# Nanobody variants against a Microbacteriaceae heavy metal-associated domain-containing protein

Target sequence: MTTWTGPVNGLTCNGCVTTVTETLIGLDGVDSVDVDLAPGKTSTVTAHGTRELSDAEVGASLSAVGAFSIAH

Starting nanobody sequence: EVQLLESGGGEVQPGGSLRLSCAASGFTISDYAMSWYRQAPGKQREWVSIIFTDGDTKYAESVKGRFTISRDNAKNTLYLQMSSLRAEDTAVYYCARFDRYYSGYRFRVEASYWGQGTLVTVKP

A model of the two together, with the target as the first chain:
Amino acid sequence: MTTWTGPVNGLTCNGCVTTVTETLIGLDGVDSVDVDLAPGKTSTVTAHGTRELSDAEVGASLSAVGAFSIAH
Amino acid sequence: EVQLLESGGGEVQPGGSLRLSCAASGFTISDYAMSWYRQAPGKQREWVSIIFTDGDTKYAESVKGRFTISRDNAKNTLYLQMSSLRAEDTAVYYCARFDRYYSGYRFRVEASYWGQGTLVTVKP
């Protein structure tokens, strides 16, 4: 089992959480996604699975579907 | 009470086709994202395809253009139509239900229920 965790900007509503979770579930090797939503702040997103994910891959996938980015 | 029962597996020649079925009971399949996974002997489980509650679909790159996920809500059944089968598609195929959990500002999506699997063998 592998885990990616990172802070993500742009999560402002339940629809945004659905978009982010569906995007990450659609990546190869991802079995679950957790989001700790912090409205107006940076939310913590965690993806669990069987493949190691990089910040670059996650960031590119999220930016392709909306105004989402990994915070630094 | 939640059950997923896969069927339709078997032996097939390379280039052949099979349709897998996953009969669901204890819940309505259109209320959940549903997926197919596979596991070849000695390998990690591999995601294959997902159908979301709105009917949108996604596929692993290795199966795009060859496999089609679908559902029949009247029969409460998930399908995987497999075409152009290859030896590397040999595996036990599992269907899974993704559950959504909401508690305040915490959101979780995970594959919570799994079937027992159906074996697909593509003979070289």

The site on this heavy metal-associated domain-containing protein combines a helix, carrying N14, V17, T18, T21, E22 and I25, with an acidic strand running from D31 to D36. The nanobody's CDR3 pairs with that strand through backbone hydrogen bonds, directing F107 and V109 toward the helix, and R106 and R108 toward the target's aspartates. CDR2 and framework residues add contacts from target E22 to D31.

Numbering is sequential along each chain and follows no antibody scheme. All structures and outcomes are computed rather than measured, each effect coming from a comparison of predicted interfaces. Every mutant is built on and judged against the best design so far, called the parent sequence.

## Y105L

In CDR3, Y105 lies against target L37 and P39 and makes a backbone hydrogen bond to L37. With leucine here the design ranks about the same, and the parent sequence stays. Leucine keeps these contacts, so the aromatic ring seems dispensable. Framework W47 loses touch with target G26 at no evident cost.

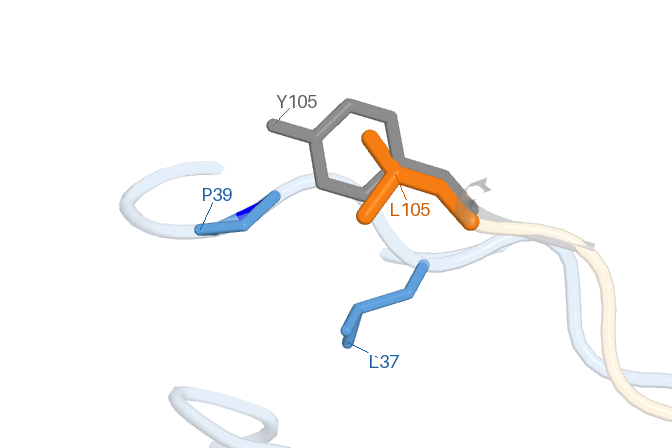
Y105L beside target L37 and P39, with the old side chain gray, the new one orange and target residues blue. Dashes in these pictures mark polar contacts in a single prediction; a bond that most other predictions lack is treated as absent in the text.

## V109W

V109 of CDR3 rests on T21 and I25 of the target helix while its backbone bonds to target V33. Tryptophan is predicted to weaken binding greatly and is not kept. The mutant has no reliable pose. Probably the indole is too large to fit against the helix while the backbones stay paired.

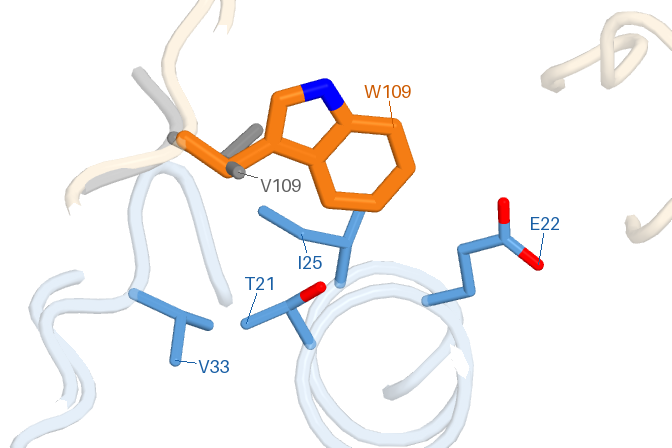
V109W with target T21, E22, I25 and V33.

## R108E

The neighbouring R108 lies along target D34 and forms a salt bridge with it. The glutamate mutant ranks far worse than the parent sequence and cannot be placed with confidence. A likely cause is repulsion, since the edit puts a carboxylate against an already acidic strand.

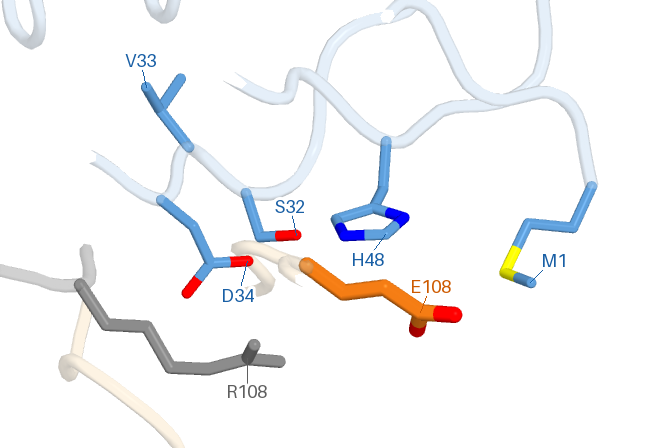
R108E laid onto the parent sequence's pose, with target M1, S32, V33, D34 and H48.

## R108K

Lysine replaces the same arginine opposite target D34, keeping the charge on a shorter side chain. Predicted binding is essentially unchanged, so arginine stays. K108 still touches D34 but makes no salt bridge, and binder W47 loses its contact with target G26. A positive charge near the strand may be enough without that particular ion pair.

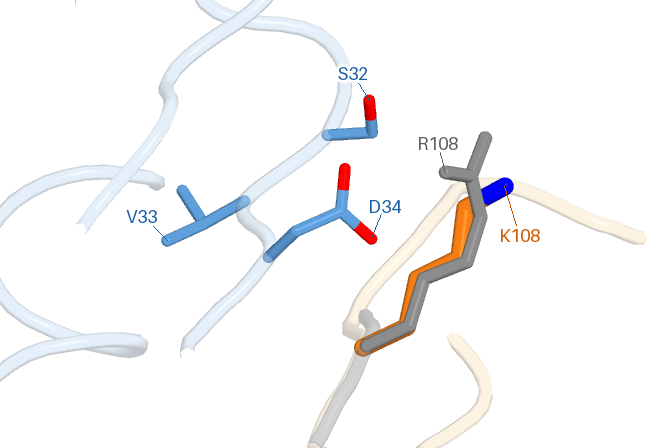
R108K with target S32, V33 and D34.

## R100K and F107K

Two CDR3 residues change together. R100 forms a salt bridge with target E22, and F107 nestles among target N14, V17 and L37, its backbone bonded to V35. The double mutant is a far poorer predicted binder, with no dependable pose, and is dropped. Burying a lysine in the ring's largely nonpolar site is plausibly costly, but the two edits cannot be separated here.

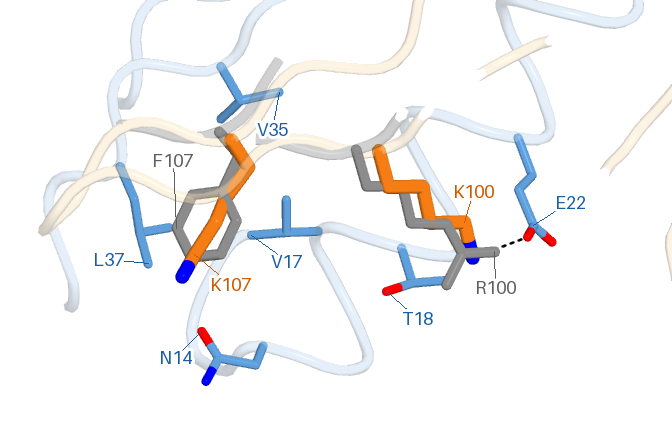
R100K and F107K with target N14, V17, T18, E22, V35 and L37.

## V109Q

Glutamine puts a longer, polar side chain where V109 meets target T21 and I25. This ranks worse, and valine remains. No trustworthy pose emerges, but an amide pressed against isoleucine would presumably shed water without gaining good hydrogen bonds in return.

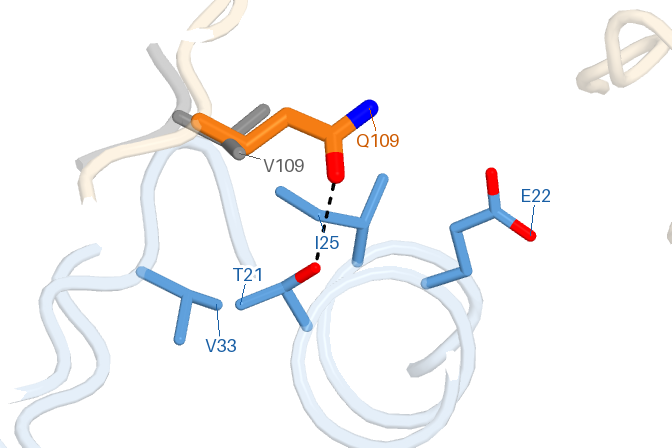
V109Q with target T21, E22, I25 and V33.

## F98M

Near the start of CDR3, F98 leans on target I25. The methionine mutant is predicted to bind more weakly and is set aside. Its placement on the target is uncertain, so the contacts do not explain why this hydrophobic replacement falls short.

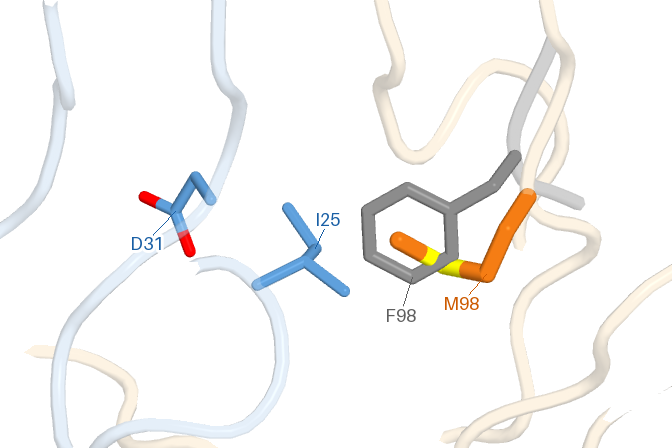
F98M with target I25 and D31.

## R108F

This edit exchanges the arginine paired with target D34 for an uncharged ring. The result is a poorer predicted binder with no well-defined pose, and R108 stays. Together with the lysine and glutamate mutants, it suggests an order of preference at this position: positive, then neutral, then negative.

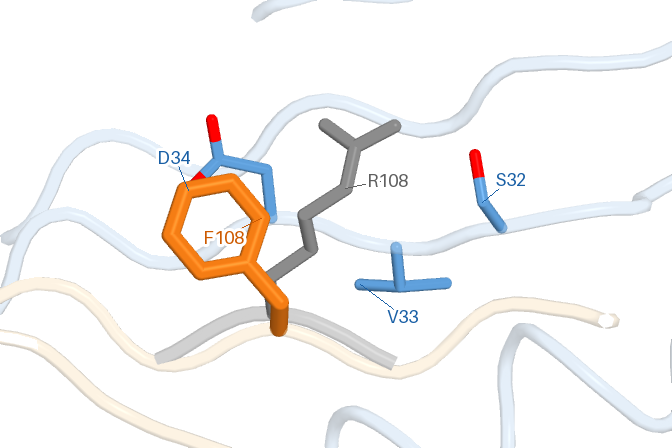
R108F with target S32, V33 and D34.

## A33V and R106M

A33 in CDR1 has no steady contact with the target, while R106 in CDR3 forms a salt bridge with target D36. The pair of edits ranks better, and both enter the parent sequence. Binder V33 now reaches target E22, M106 lies against D36 without the charge pairing, and binder W47 leaves target G26. Added packing may outweigh the lost salt bridge, though neither edit can be credited alone.

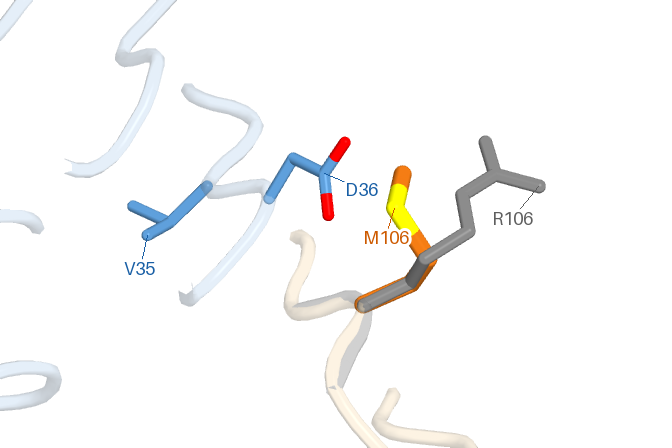
R106M with target V35 and D36.

## I50Y

In this parent sequence, I50 of CDR2 touches target I25. Tyrosine makes a far poorer predicted binder, so isoleucine is retained. The complex no longer settles into a credible pose, perhaps because the larger ring crowds the end of the target helix.

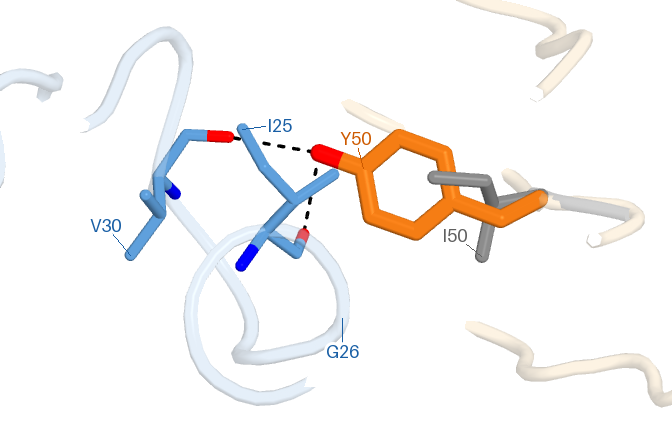
I50Y with target I25, G26 and V30.

## V109L

Leucine adds one carbon to V109, which sits on target T21 and I25. The edit is predicted to strengthen binding and is carried forward. L109 keeps those contacts and the backbone bond to target V33, and also reaches E22. Nearby, binder F52 gains contact with target I25, and binder R100 meets T18 and hydrogen-bonds to T21. Leucine seems to fill the space better than valine, without tryptophan's bulk or glutamine's polarity.

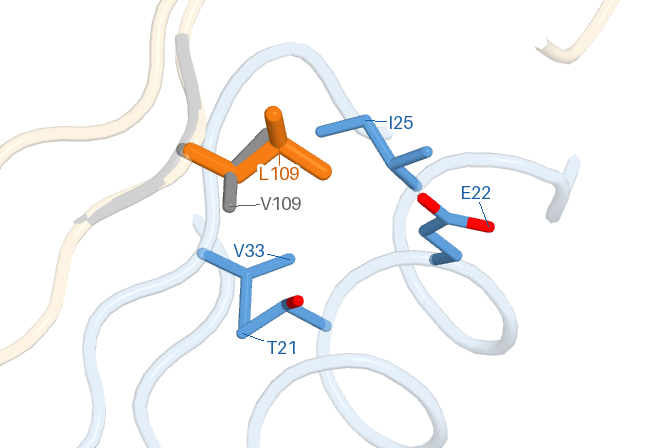
V109L with target T21, E22, I25 and V33.

## L109Q

Glutamine now replaces the leucine spanning target T21, E22 and I25. The mutant ranks far worse and lacks a reliable pose, so leucine stays. Because the two side chains are similar in size, polarity is the likelier problem, as it was when glutamine replaced valine.

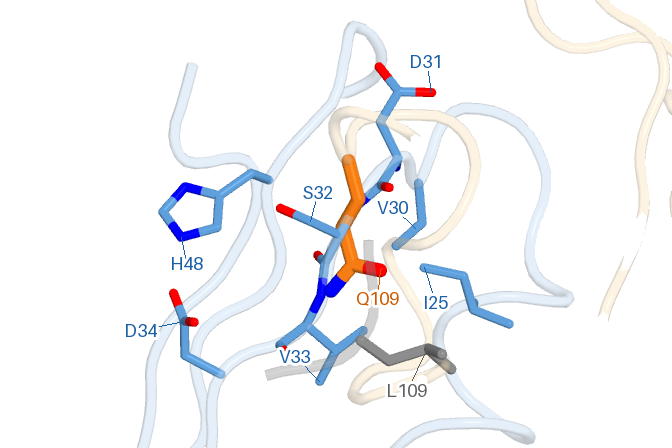
L109Q laid onto the parent sequence's pose, with target I25, V30 to D34 and H48.

## F52L

The ring of F52 in CDR2 covers target E22 and I25. With leucine, the design is predicted to bind much more tightly and becomes the parent sequence. L52 itself only grazes those residues. However, binder T53 now contacts and hydrogen-bonds to E22, and binder I50 is back against I25, while R100 loses its packing on E22 but keeps the salt bridge. Removing the ring may let its CDR2 neighbours settle closer to the helix.

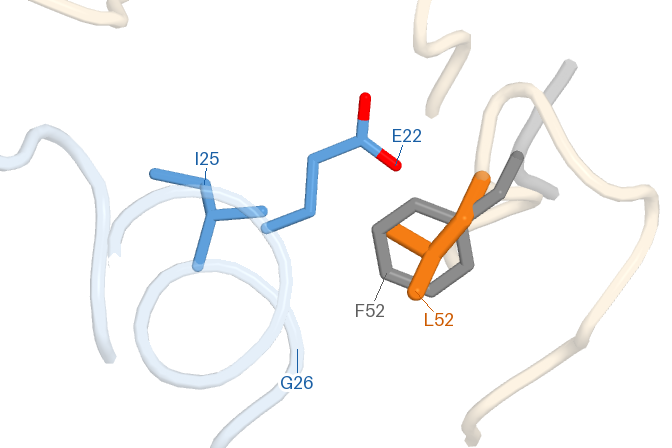
F52L with target E22, I25 and G26.

## F98N

A small, polar asparagine takes the place of F98 against target I25. The ranking hardly moves, and phenylalanine is kept. N98 only brushes target I25 and D31, while framework W47 picks up target L27 and G29, which may compensate. The ring is apparently not essential here. Why methionine fared worse is unclear, although it was tried in a different parent sequence.

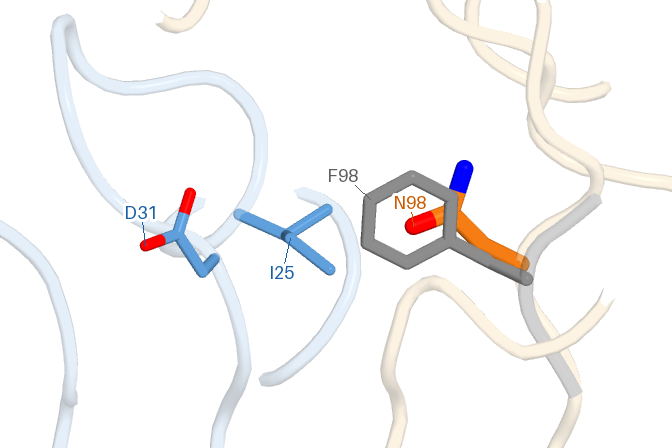
F98N with target I25 and D31.

## Y105T

Threonine shortens the side chain that Y105 lays across target L37 and P39. The mutant is a comparable predicted binder and is not adopted. T105 gives up that packing, keeps the backbone bond to L37 and adds a hydrogen bond to target D36. As with leucine, the backbone seems to matter more than the side chain.

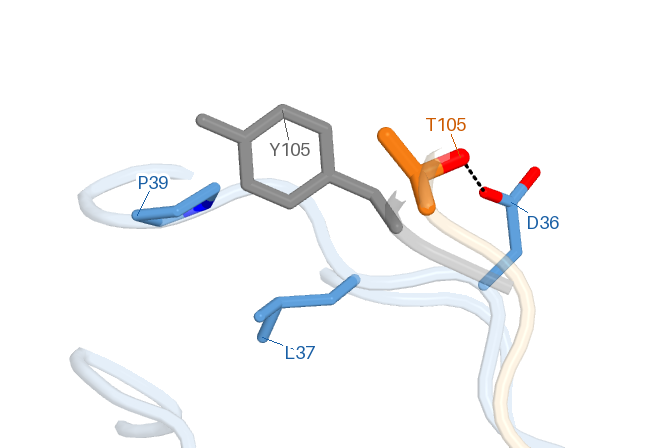
Y105T with target D36, L37 and P39.

## T53K and F107M

T53 in CDR2 hydrogen-bonds to target E22, and F107 in CDR3 fills the space among target N14, V17 and L37. Changing both is predicted to weaken binding sharply, and neither edit is kept. K53 bonds to target S32 instead, M107 has no steady target contact, and framework Y37 loses its packing against target D31. This suggests that the nanobody has shifted on the target, though either edit could be responsible.

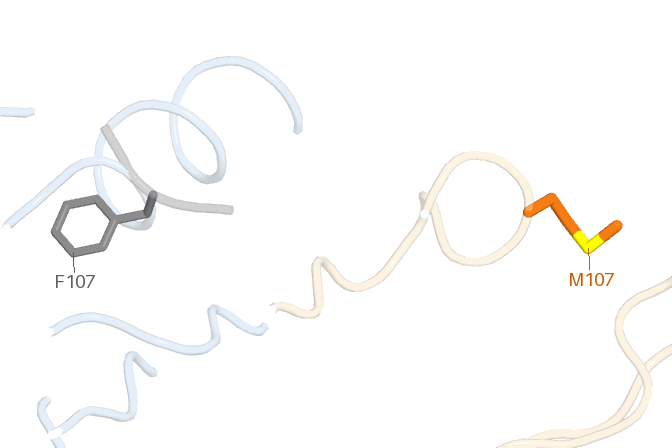
F107M with the parent binder laid onto the mutant's pose, where no target residue is close enough to be drawn.

## F98N and R108N

Asparagines replace both F98, on target I25, and R108, the partner of target D34. This combination ranks far worse, gives no convincing pose and is discarded. Since F98N alone made little difference in the same parent sequence, the loss probably comes from removing the positive charge at 108, although the edits may also compound each other.

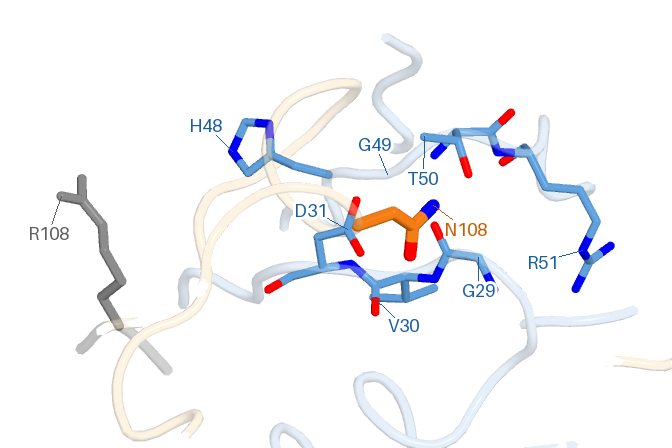
R108N laid onto the parent sequence's pose, with target G29 to D31 and H48 to R51.

## R100Y and L109V

R100 touches target T18, hydrogen-bonds to T21 and pairs with E22, while L109 covers target T21, E22 and I25. The double mutant is predicted to bind far more weakly, so the parent sequence stands. Y100 contacts and hydrogen-bonds to E22 but cannot form the salt bridge. V109 touches target T21 and V33 and keeps its backbone bond, but misses E22 and I25.

Elsewhere, binder L52 meets E22, binder Y37 loses its packing on target D31, and binder D54 comes close to the like-charged E22. Poorer charge balance and looser packing probably both contribute, but their shares are unknown.

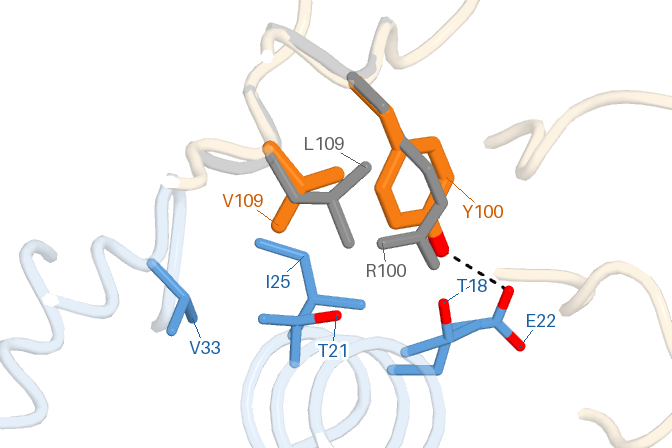
R100Y and L109V with target T18, T21, E22, I25 and V33.

## The design with A33V, F52L, R106M and V109L

The best design of the series carries these four edits and ranks far better than the start, with a confidently predicted interface.

Its sequence: EVQLLESGGGEVQPGGSLRLSCAASGFTISDYVMSWYRQAPGKQREWVSIILTDGDTKYAESVKGRFTISRDNAKNTLYLQMSSLRAEDTAVYYCARFDRYYSGYMFRLEASYWGQGTLVTVKP

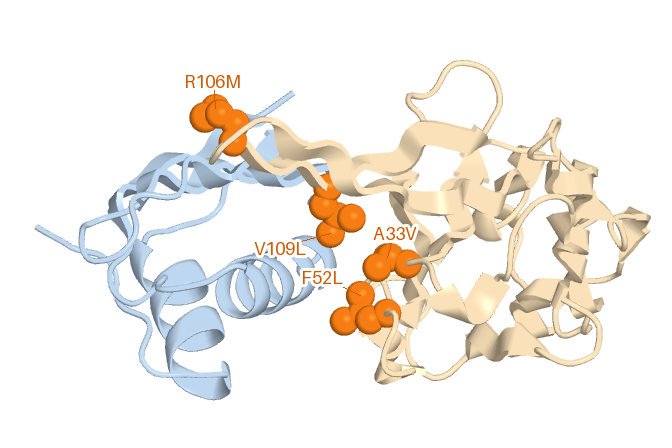
The whole complex, with the target pale blue, the binder pale orange and the side chains from A33V, F52L, R106M and V109L as orange spheres.

## What this target wants from a binder

The predictions favor a CDR3 whose backbone at 105, 107 and 109 pairs with target L37, V35 and V33. Position 109 does best with a medium-sized aliphatic side chain against the helix, leucine ahead of valine. Position 108 favors a positive charge opposite target D34, from either arginine or lysine. F107 in its nonpolar site, and R100 and T53 around target E22, look worth keeping, though each was changed only alongside another edit.

In CDR2, modest side chains are favored beside the helix, with isoleucine at 50 and leucine at 52. Binder V33 and M106 help as a pair. Position 105 is permissive, and the evidence at 98 is mixed. The predictions argue against aromatic bulk at 50, 52 or 109, a polar side chain at 109, and a neutral or negative one at 108.